Two Helices on a Kinase Surface: Problems in Interface Chemistry

The target is thymidylate kinase from Bacteria, the enzyme that phosphorylates dTMP to dTDP. The site is a chemical mixture. Greasy and aromatic side chains on its helices want to be covered, but acids, bases and exposed loop backbone lie among them and want polar partners. A binder has to satisfy both kinds of neighbour at once. Here the binder is a minibinder of 67 residues, built mainly from two helices that both rest on the target.

Target sequence: MGFFITFEGIEGCGKSTQLELLKAHLEKKGRAVFSVREPGGTLLGERVRSVLLNGTEEGIDPWAELFLYEACRAQLVAKVIRPALAQGKVVLCDRFFDSTLAYQGFGRGLDVEKIEGLNALATGGLVPDLTFLVDCAEEVGLKRAWARINASMGAREDRFEKEELAFHRRVRDGFLEIARAAPRVKVVDGSREISTVHGEIRDIIEGVAGL
Starting binder sequence: DKEKRKEIREVLKEVREVLLERFEEFVEKKKKSDDDDNDEKLKKIEEFFLLALANFQALLKRFEKNQ

The predicted pose of the binder on its target:
């Protein structure tokens, strides 16, 4: 059987970077590694990603939005993740059902227990063997994310920035709460040097999975 | 825009079908267990799914009206 690893965290803390470094490391060690991202990774998932990214001018009800994420997850698990695991591959997933709990639950206020139920339904009970929460302060993460997007400095109102920080603080706190409740979730400090964080992730993987 | 709206509507319909299929599998797998605590938890999941489905149907209806 394969090994299922997910990467989580707010934007700007380096989770995608760490996923790519781990992938390269495991491939160098001769492991068959497959990486995916949510939403995405299937024909339906990519189409849903387009809908979410382009948005609608009227907005999407939070429960309807949850349905979109859960359908992508259901397809990705059934068509891609489970077959890859059955082939003995290491699957690295950039965001999974913990993101939905953190963002839609803790961030937006949807009932966490309800989201957990829908996650179980969508995945057929599949749970990651390990999850790396690449954590950093929301102020650090948002600065990095906005610098990358080249957002206009000074064009945004202070109120919008405070609201985004407050939202991402709730999301970060949600991830940390999930980590406290689930031993599979390992917290790493995404504000440290990239190579230091990668080294820590490698040590954890070797210790837990012998990879 | 008219083709983009049609494409979005088709995506939403497929999302509904995927999750209905998962729901049907969930109900089938549930297969009238005698465990009352487990049954109540499963009833909650069923209730949440129907809520999410209802909200999703409202979204789909908006796209059908905005022809």
């Amino acid at each position: 059987m394969g090994f299922f690893i997910t990467f989580e965290g707010i934007e700007g803390c380096g989770k995608s970077t760490q996923l790519e470094l781990l992938k390269a490391h495991l491939e160098k060690k001769g492991r068959a590694v497959f990486s995916v991202r949510e939403p995405g990774g299937t024909l339906l998932g990519e189409r849903v990603r387009s809908v979410l990214l382009n948005g609608t001018e009227e907005g999407i009800d939070p429960w309807a939005e949850l349905f979109l994420y859960e359908a992508c997850r259901a397809q990705l698990v059934a068509k891609v993740i489970r077959p890859a695991l059955a082939q003995g591959k290491v699957v690295l997933c950039d965001r999974f059902f913990d993101s939905t709990l953190a963002y839609q639950g803790f961030g937006r206020g949807l009932d966490v227990e309800k989201i957990e139920g829908l996650n179980a339904l969508a995945t057929g009970g599949l749970v990651p063997d390990l999850t790396f929460l690449v954590d950093c302060a929301e102020e650090v993460g948002l600065k990095r994310a906005w610098a990358r997007i080249n957002a206009s400095m000074g064009a945004r109102e202070d109120r919008f920035e405070k609201e985004e920080l407050a939202f991402h603080r709730r999301v970060r706190d949600g991830f940390l709460e999930i980590a406290r409740a689930a031993p599979r979730v390992k917290v790493v400090d995404g504000s440290r040097e990239i190579s230091t964080v990668h080294g820590e992730i490698r040590d954890i993987i070797e210790g837990v999975a012998g990879l | 825009d008219k083709e983009k709206r049609k494409e979005i509507r088709e995506v939403l319909k497929e999302v509904r079908e995927v999750l209905l299929e998962r729901f049907e599998e969930f109900v089938e797998k549930k297969k009238k267990s005698d465990d009352d605590d487990n049954d109540e938890k499963l009833k909650k999941i069923e209730e949440f799914f129907l809520l999410a489905l209802a909200n999703f149907q409202a979204l789909l209806k908006r796209f059908e009206k905005n022809q």

On the target, Leu44, Val48, Phe67, Leu68, Ala71 and Leu121 supply much of the greasy surface. Arg47, Glu58, Asp61, Glu113 and Lys114 supply charge. Every structure and every outcome below, whether gain, loss or no change, is a computed estimate and not a measurement. Each variant is compared with the running best, which at first is the starting binder.

1. Problem: On binder helix 2, Asn55 packs on the target's Asp61, and Phe63, near the helix end, only grazes Thr56. A variant carries N55H and F63Y. Does the pair help or hurt predicted binding? Solution: It helps, by a plain margin, and both mutations join the running best. His55 now hydrogen-bonds to Asp61 and packs on both Asp61 and Trp63, while Tyr63 packs on Thr56. A likely reason is that histidine is both polar and aromatic, which suits an acid beside a tryptophan. The two mutations are not tested apart.

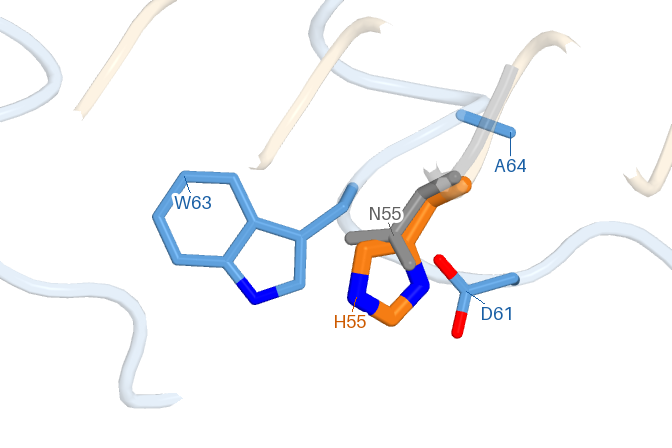
N55H in close-up, with the old side chain gray, the new one orange and the target's Asp61, Trp63 and Ala64 blue. Only one of the repeated predictions is pictured each time, with dashes for its possible hydrogen bonds; the description keeps to bonds found in a majority of the models.

2. Problem: Leu19, on helix 1, packs on the target's Phe67, Glu70 and Ala71. Phe48, on helix 2, packs on Lys114. Tell me whether the variant with L19Y and F48I is predicted to gain or lose affinity. Solution: It loses affinity, and the running best stands. Tyr19 actually reaches further, to Leu121 and Ala122, and its side chain hydrogen-bonds to the backbone of Leu118. Ile48 packs on Lys114 and Leu118. Elsewhere, though, Ile45 loses Gly117 and Phe56 loses Ala64. Perhaps the larger tyrosine costs its neighbours their fit, but the pair leaves the blame unassigned.

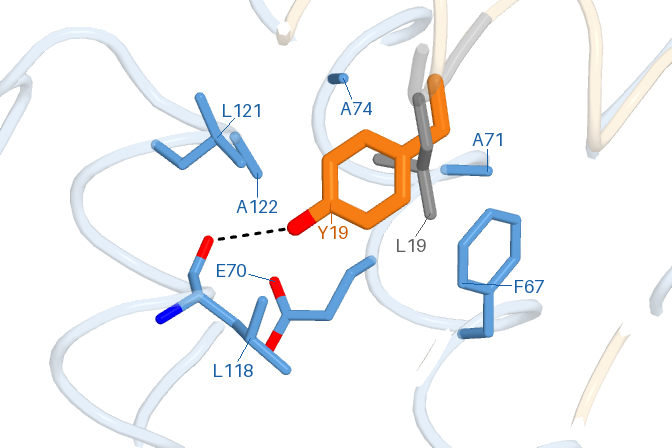
L19Y in close-up, with the target's Phe67, Glu70, Ala71, Ala74, Leu118, Leu121 and Ala122.

3. Problem: Arg22, on helix 1, packs on the target's Ala74, and its side chain hydrogen-bonds to the backbone of Leu121. Arg62, near the end of helix 2, forms a salt bridge with Glu58 and a side-chain hydrogen bond to the backbone of Gly59. Suppose R22F and R62H were present. Would this be a poorer binder, by prediction? Solution: Yes, a much poorer one, so neither mutation is kept. Phe22 only brushes Leu121 and Ala122, and His62 has no lasting contact with the target. The probable cause is the loss of polar and charged partners at both positions.

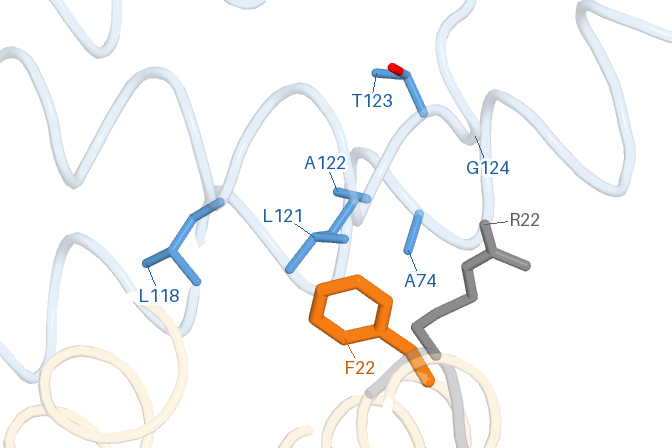
R22F in close-up, with the target's Ala74, Leu118, Leu121, Ala122, Thr123 and Gly124.

4. Problem: Val15, on helix 1, packs on the target's Leu44, Phe67, Leu68 and Ala71. Leu51, on helix 2, packs on Trp63. Comment on whether V15S with L51H favours or disfavours predicted binding. Solution: The pair favours it plainly, and both mutations join the running best. Ser15 keeps only light contact with the greasy patch, His51 still packs on Trp63, and the binder's Leu12 now packs on Leu68. Ala52 loses Phe67. These contacts do not explain the gain, and nothing here says which mutation earns it.

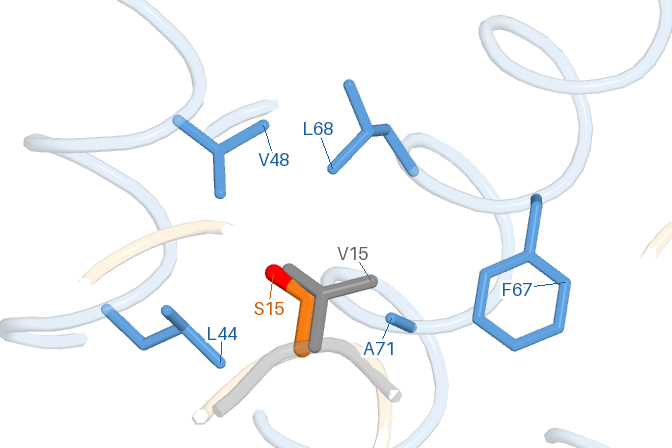
V15S in close-up, with the target's Leu44, Val48, Phe67, Leu68 and Ala71.

5. Problem: On helix 2, Ile45 packs on the target's Gly117 and Leu121, and Phe48 packs on Lys114 and Leu118. I'm planning to introduce I45M and F48Y. What is expected to happen to binding? Solution: Binding increases plainly in the prediction, and both mutations are carried forward. Met45 keeps its two contacts. Tyr48 hydrogen-bonds to Glu113 and packs on Glu113, Lys114, Gly117 and Leu118. Glu7 also gains a salt bridge with Arg47, and His51 a hydrogen bond to Trp63. Tyrosine probably suits the spot because it keeps the aromatic ring and adds a polar group near an acid, though the pair shares the credit.

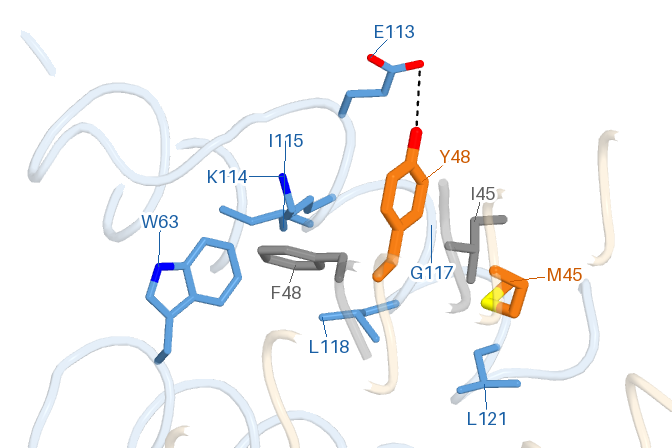
F48Y and I45M in close-up, with the target's Trp63, Glu113, Lys114, Ile115, Gly117, Leu118 and Leu121.

6. Problem: Val18, on helix 1, packs on the target's Ala71 and Gln75. Ala52, on helix 2, lightly touches Trp63, Phe67 and Leu118. Is the variant with V18W and A52F predicted to be the better binder? Solution: No, it is predicted far worse, and the running best stays. Trp18 packs on Leu44, Gln75 and Lys79 but leaves Ala71. Phe52 packs on Trp63, Leu66, Lys114 and Leu118. Meanwhile Tyr48 loses Leu118 and His51 loses its hydrogen bond to Trp63. The likely trouble is size: one or both rings may be too bulky for the space.

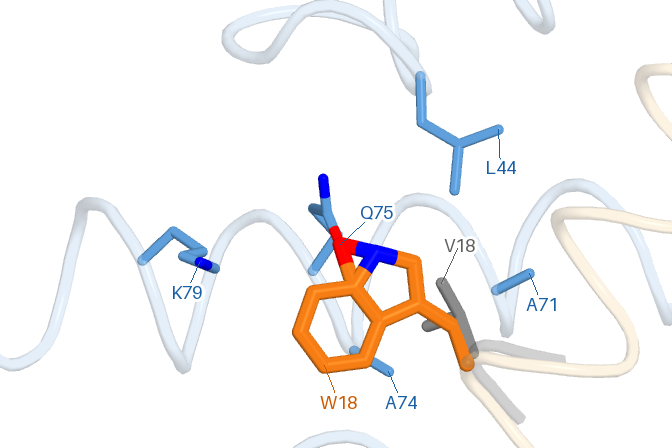
V18W in close-up, with the target's Leu44, Ala71, Ala74, Gln75 and Lys79.

7. Problem: Glu14, on helix 1, packs on the target's Leu44 and forms a salt bridge with Arg47. Its neighbour Ser15 lightly touches Leu44, Val48, Phe67, Leu68 and Ala71. Does E14R with S15W help or hurt predicted binding? Solution: It hurts badly, and both mutations are dropped. The model cannot place this variant on the target reliably, so there are no new contacts to interpret. One plausible cause is charge, since arginine at 14 would replace attraction to Arg47 with repulsion. The tryptophan may contribute too.

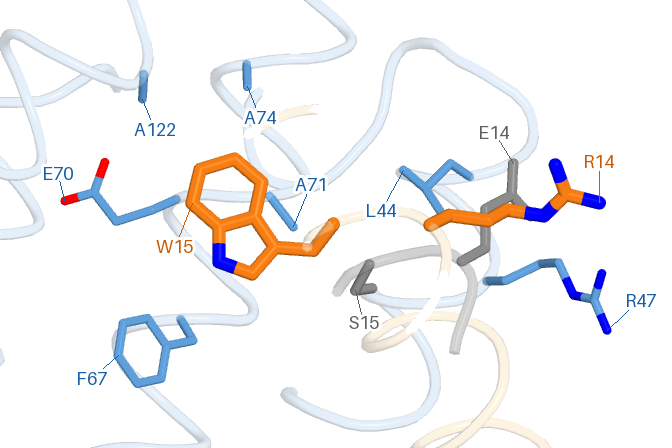
S15W and E14R in close-up, with the target's Leu44, Arg47, Phe67, Glu70, Ala71, Ala74 and Ala122.

8. Problem: Phe23, on helix 1, packs on the target's Leu121. Phe56, on helix 2, packs on Ala64, Phe67 and Leu68. Tell me whether the variant with F23Y and F56A is predicted to gain or lose affinity. Solution: Neither; affinity is about unchanged, and the running best stays. Tyr23 still packs on Leu121, but Ala56 keeps only Phe67. Arg5 gains a salt bridge with Glu58, and Ser15 and Arg16 now pack on Phe67, while Leu19 loses Ala122 and Phe49 loses Phe67. The new contacts may offset the lost ones.

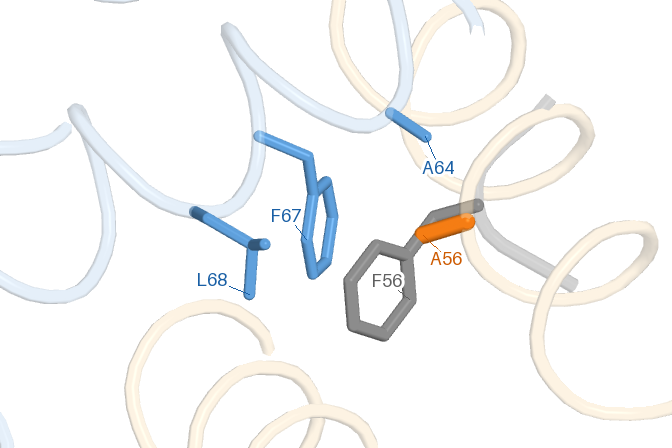
F56A in close-up, with the target's Ala64, Phe67 and Leu68.

9. Problem: Leu19 packs on the target's Phe67, Glu70, Ala71 and Ala122, and Phe49, on helix 2, packs on Phe67 and Leu121. Suppose L19M and F49Y were present. Would the binder be predicted to become poorer? Solution: No, it is about as good as before, so the running best is kept. Met19 gives up Ala122, which Arg22 picks up. Tyr49 holds Leu121 but not Phe67, and Val18 loses Gln75. Both swaps are mild, which probably explains the result: methionine is greasy like leucine, and tyrosine keeps the ring.

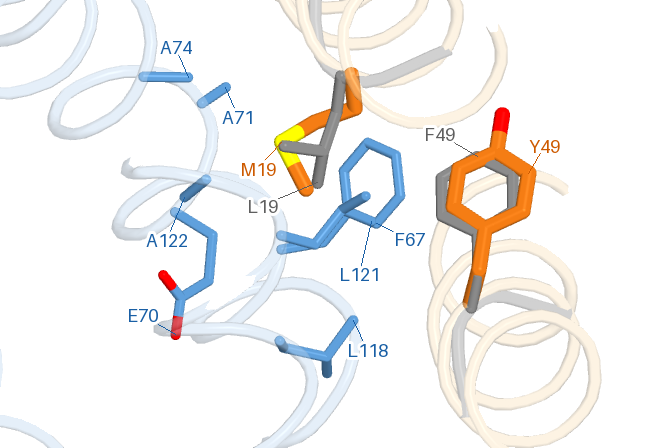
L19M and F49Y in close-up, with the target's Phe67, Glu70, Ala71, Ala74, Leu118, Leu121 and Ala122.

10. Problem: Asp37, at the start of helix 2, has no lasting contact with the target, while Phe56 packs on Ala64, Phe67 and Leu68. Comment on whether D37E with F56A favours or disfavours predicted binding. Solution: It does neither, and the running best is unchanged. Glu37 remains free of the target. Ala56 again keeps only Phe67, Arg5 again pairs with Glu58, and His55 now packs on Ala64. D37E probably matters little because it preserves charge at a position away from the interface.

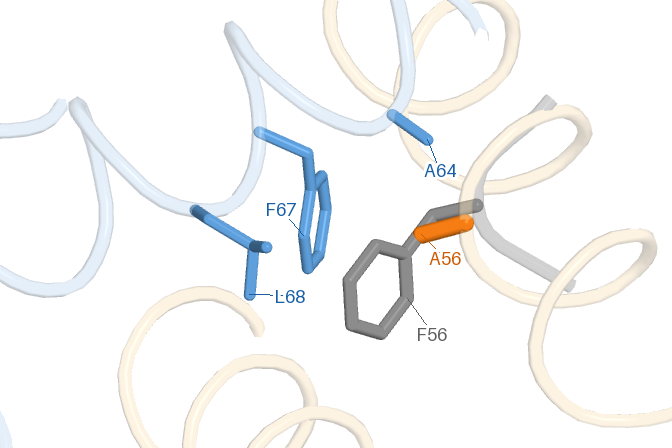
F56A in close-up, here from the variant that also carries D37E, with the target's Ala64, Phe67 and Leu68.

11. Problem: Arg16, on helix 1, just grazes the target's Phe67, and Leu19 packs on Phe67, Glu70, Ala71 and Ala122. I'm planning to introduce R16I and L19M. What is expected to happen to binding? Solution: Binding stays put, and neither mutation is carried forward. Ile16 grazes Phe67 just as arginine did. Met19 loses Ala122, and Arg22 gains it. The likely reason is that position 16 has little contact to lose and position 19 stays greasy.

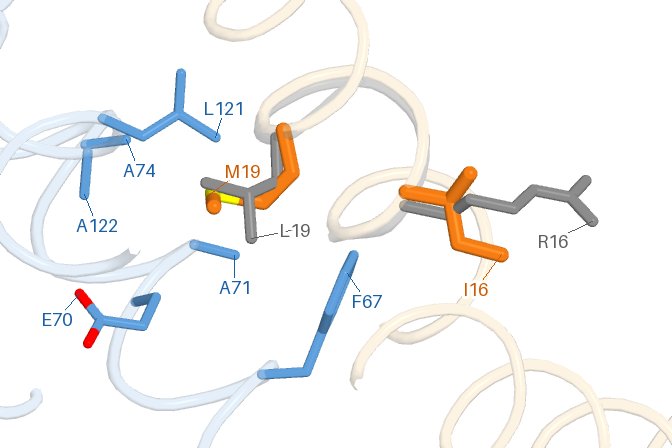
L19M and R16I in close-up, with the target's Phe67, Glu70, Ala71, Ala74, Leu121 and Ala122.

12. Problem: Near the end of helix 2, Leu59 packs on the target's Ala64. Arg62 packs on Glu58, forms a salt bridge with it, and hydrogen-bonds through its side chain to the backbone of Gly59. Is the variant with L59E and R62K predicted to be the better binder? Solution: No, it is predicted comparable, and the running best stays. Glu59 packs on Ile60 and Ala64, and its side chain hydrogen-bonds to the backbone of Asp61. Lys62 holds nothing steadily. The new polar contact at 59 may make up for those lost at 62.

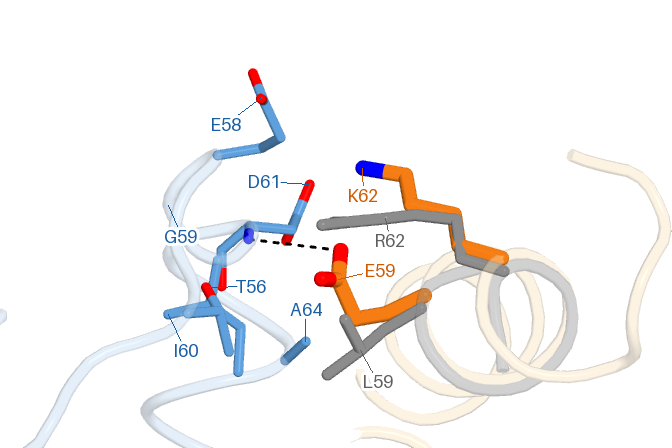
L59E and R62K in close-up, with the target's Thr56, Glu58, Gly59, Ile60, Asp61 and Ala64.

13. Problem: Tyr48 hydrogen-bonds to the target's Glu113 and packs on Glu113, Lys114, Gly117 and Leu118. Phe56 packs on Ala64, Phe67 and Leu68. Does Y48W with F56A help or hurt predicted binding? Solution: Neither, so the running best is retained. Trp48 still packs on Glu113, Lys114 and Gly117, without the hydrogen bond or Leu118. Ala56 keeps Phe67, and the salt bridge from Arg5 to Glu58 appears once more. Tryptophan probably serves because it is also a large aromatic.

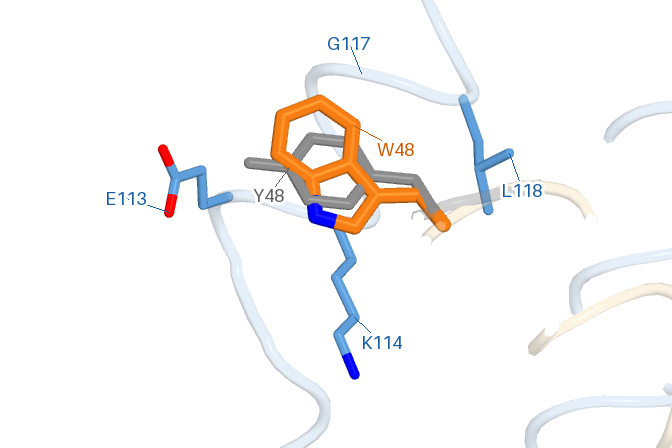
Y48W in close-up, with the target's Glu113, Lys114, Gly117 and Leu118.

14. Problem: Glu10, on helix 1, lightly touches the target's Arg47, and Phe49 packs on Phe67 and Leu121. Tell me whether the variant with E10D and F49Y is predicted to gain or lose affinity. Solution: Neither; affinity holds about level, and the running best stands. Asp10 still lightly touches Arg47, and Tyr49 keeps both of its partners. The probable reason is conservation: one mutation keeps the negative charge, and the other keeps the ring.

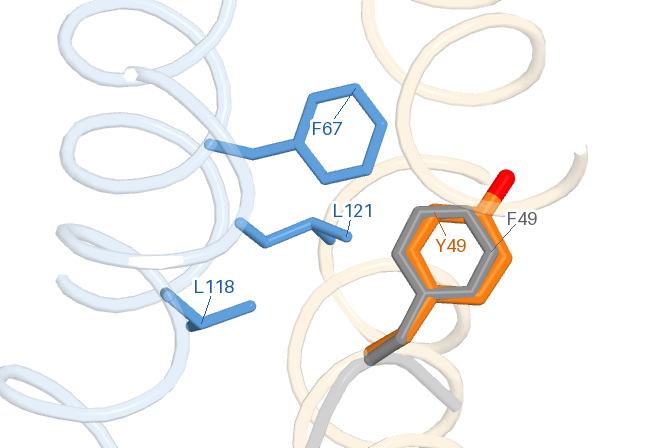
F49Y in close-up, with the target's Phe67, Leu118 and Leu121.

15. Problem: Lys4, near the start of helix 1, has no lasting contact with the target, and Arg16 only grazes Phe67. Suppose K4R and R16I were present. Would the binder be predicted to become poorer? Solution: No, about as good as before, and the running best is kept. Arg4 lightly touches Ser50, Val51, Asn54 and Gly55, and Ile16 packs on Phe67. Glu7 loses its salt bridge with Arg47. The small new contacts may balance that loss.

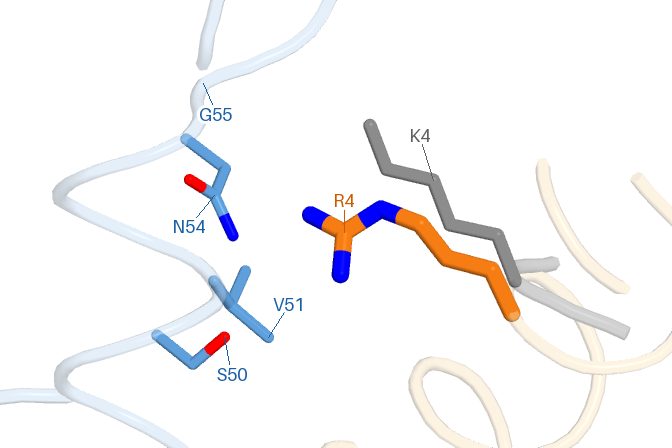
K4R in close-up, with the target's Ser50, Val51, Asn54 and Gly55.

16. Problem: Glu14 packs on the target's Leu44 and pairs with Arg47, and Ser15 lightly touches the greasy patch beside it. Comment on whether E14K with S15L favours or disfavours predicted binding. Solution: It disfavours binding strongly, and both mutations are dropped. As with E14R and S15W, the model finds no dependable placement, so no contacts can be compared. Lysine, like arginine, would set a positive charge against Arg47, which is a plausible cause. The simultaneous change at 15 leaves this unproven.

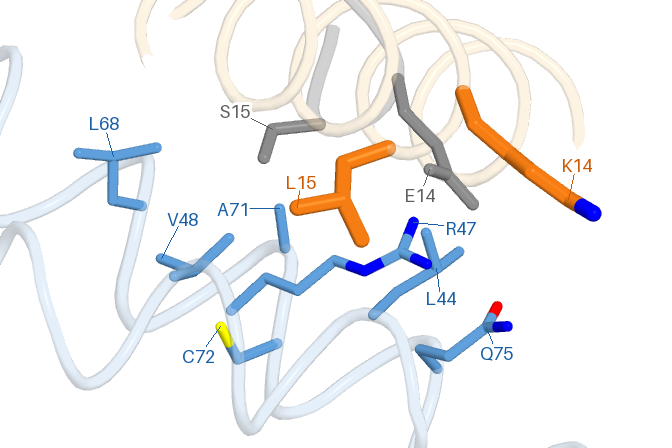
S15L and E14K in close-up, with the target's Leu44, Arg47, Val48, Leu68, Ala71, Cys72 and Gln75.

17. Problem: Phe23 packs on the target's Leu121, and Asp36, in the loop between the helices, has no lasting contact with the target. I'm planning to introduce F23Y and D36E. What is expected to happen to binding? Solution: Binding stays put, and the running best is unchanged. Tyr23 still packs on Leu121, and Glu36 remains free of the target. Both swaps probably pass unnoticed because one keeps the ring and the other the charge.

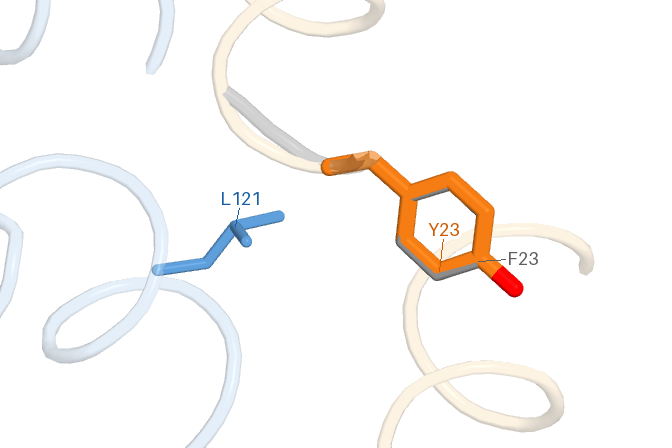
F23Y in close-up, with the target's Leu121.

The overall best is therefore the variant from problem 5, which carries V15S, I45M, F48Y, L51H, N55H and F63Y. It is predicted to be far better than the starting binder.

Final binder sequence: DKEKRKEIREVLKESREVLLERFEEFVEKKKKSDDDDNDEKLKKMEEYFLHALAHFQALLKRYEKNQ

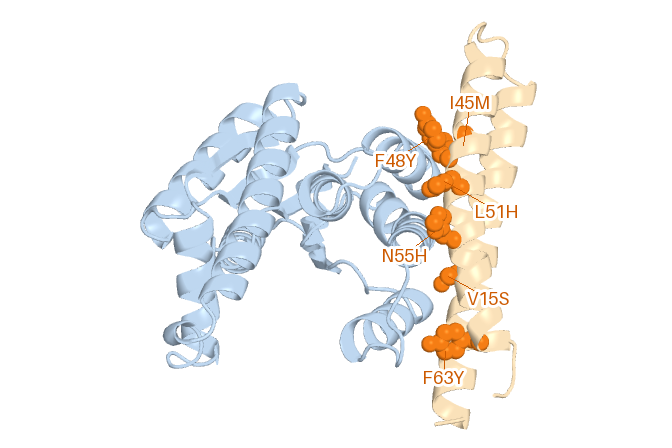
The whole final complex, with the target pale blue, the binder pale orange, and the side chains that differ from the start shown as orange spheres.

What does this target want from a binder? On helix 1, the predictions favor a greasy side chain at 19, where methionine does as well as leucine, and an aromatic at 23, where phenylalanine and tyrosine are equivalent. They favor keeping glutamate at 14 to face Arg47, since both variants with a positive charge there fail, though each also changes 15. Serine at 15 belongs to a winning pair. Small valine at 18 and arginine at 22 look worth keeping, but their replacements were tested only in pairs. Lysine at 62 is tolerated alongside L59E, which hints that the loss of Arg22 matters more in the failed R22F and R62H pair.

On helix 2, a large aromatic suits 48. Tyrosine can also reach Glu113, yet tryptophan manages without that bond. Histidines at 51 and 55 sit well beside Trp63, and the one at 55 also meets Asp61. Position 49 accepts phenylalanine or tyrosine, and 56 tolerates alanine in three different pairs, so its large ring seems dispensable.

What to avoid is a positive charge facing Arg47 and, probably, extra bulk at 18 and 52. One weak spot remains in the final model: the binder's Asp1 lies close to the target's Glu57, a pairing of like charges.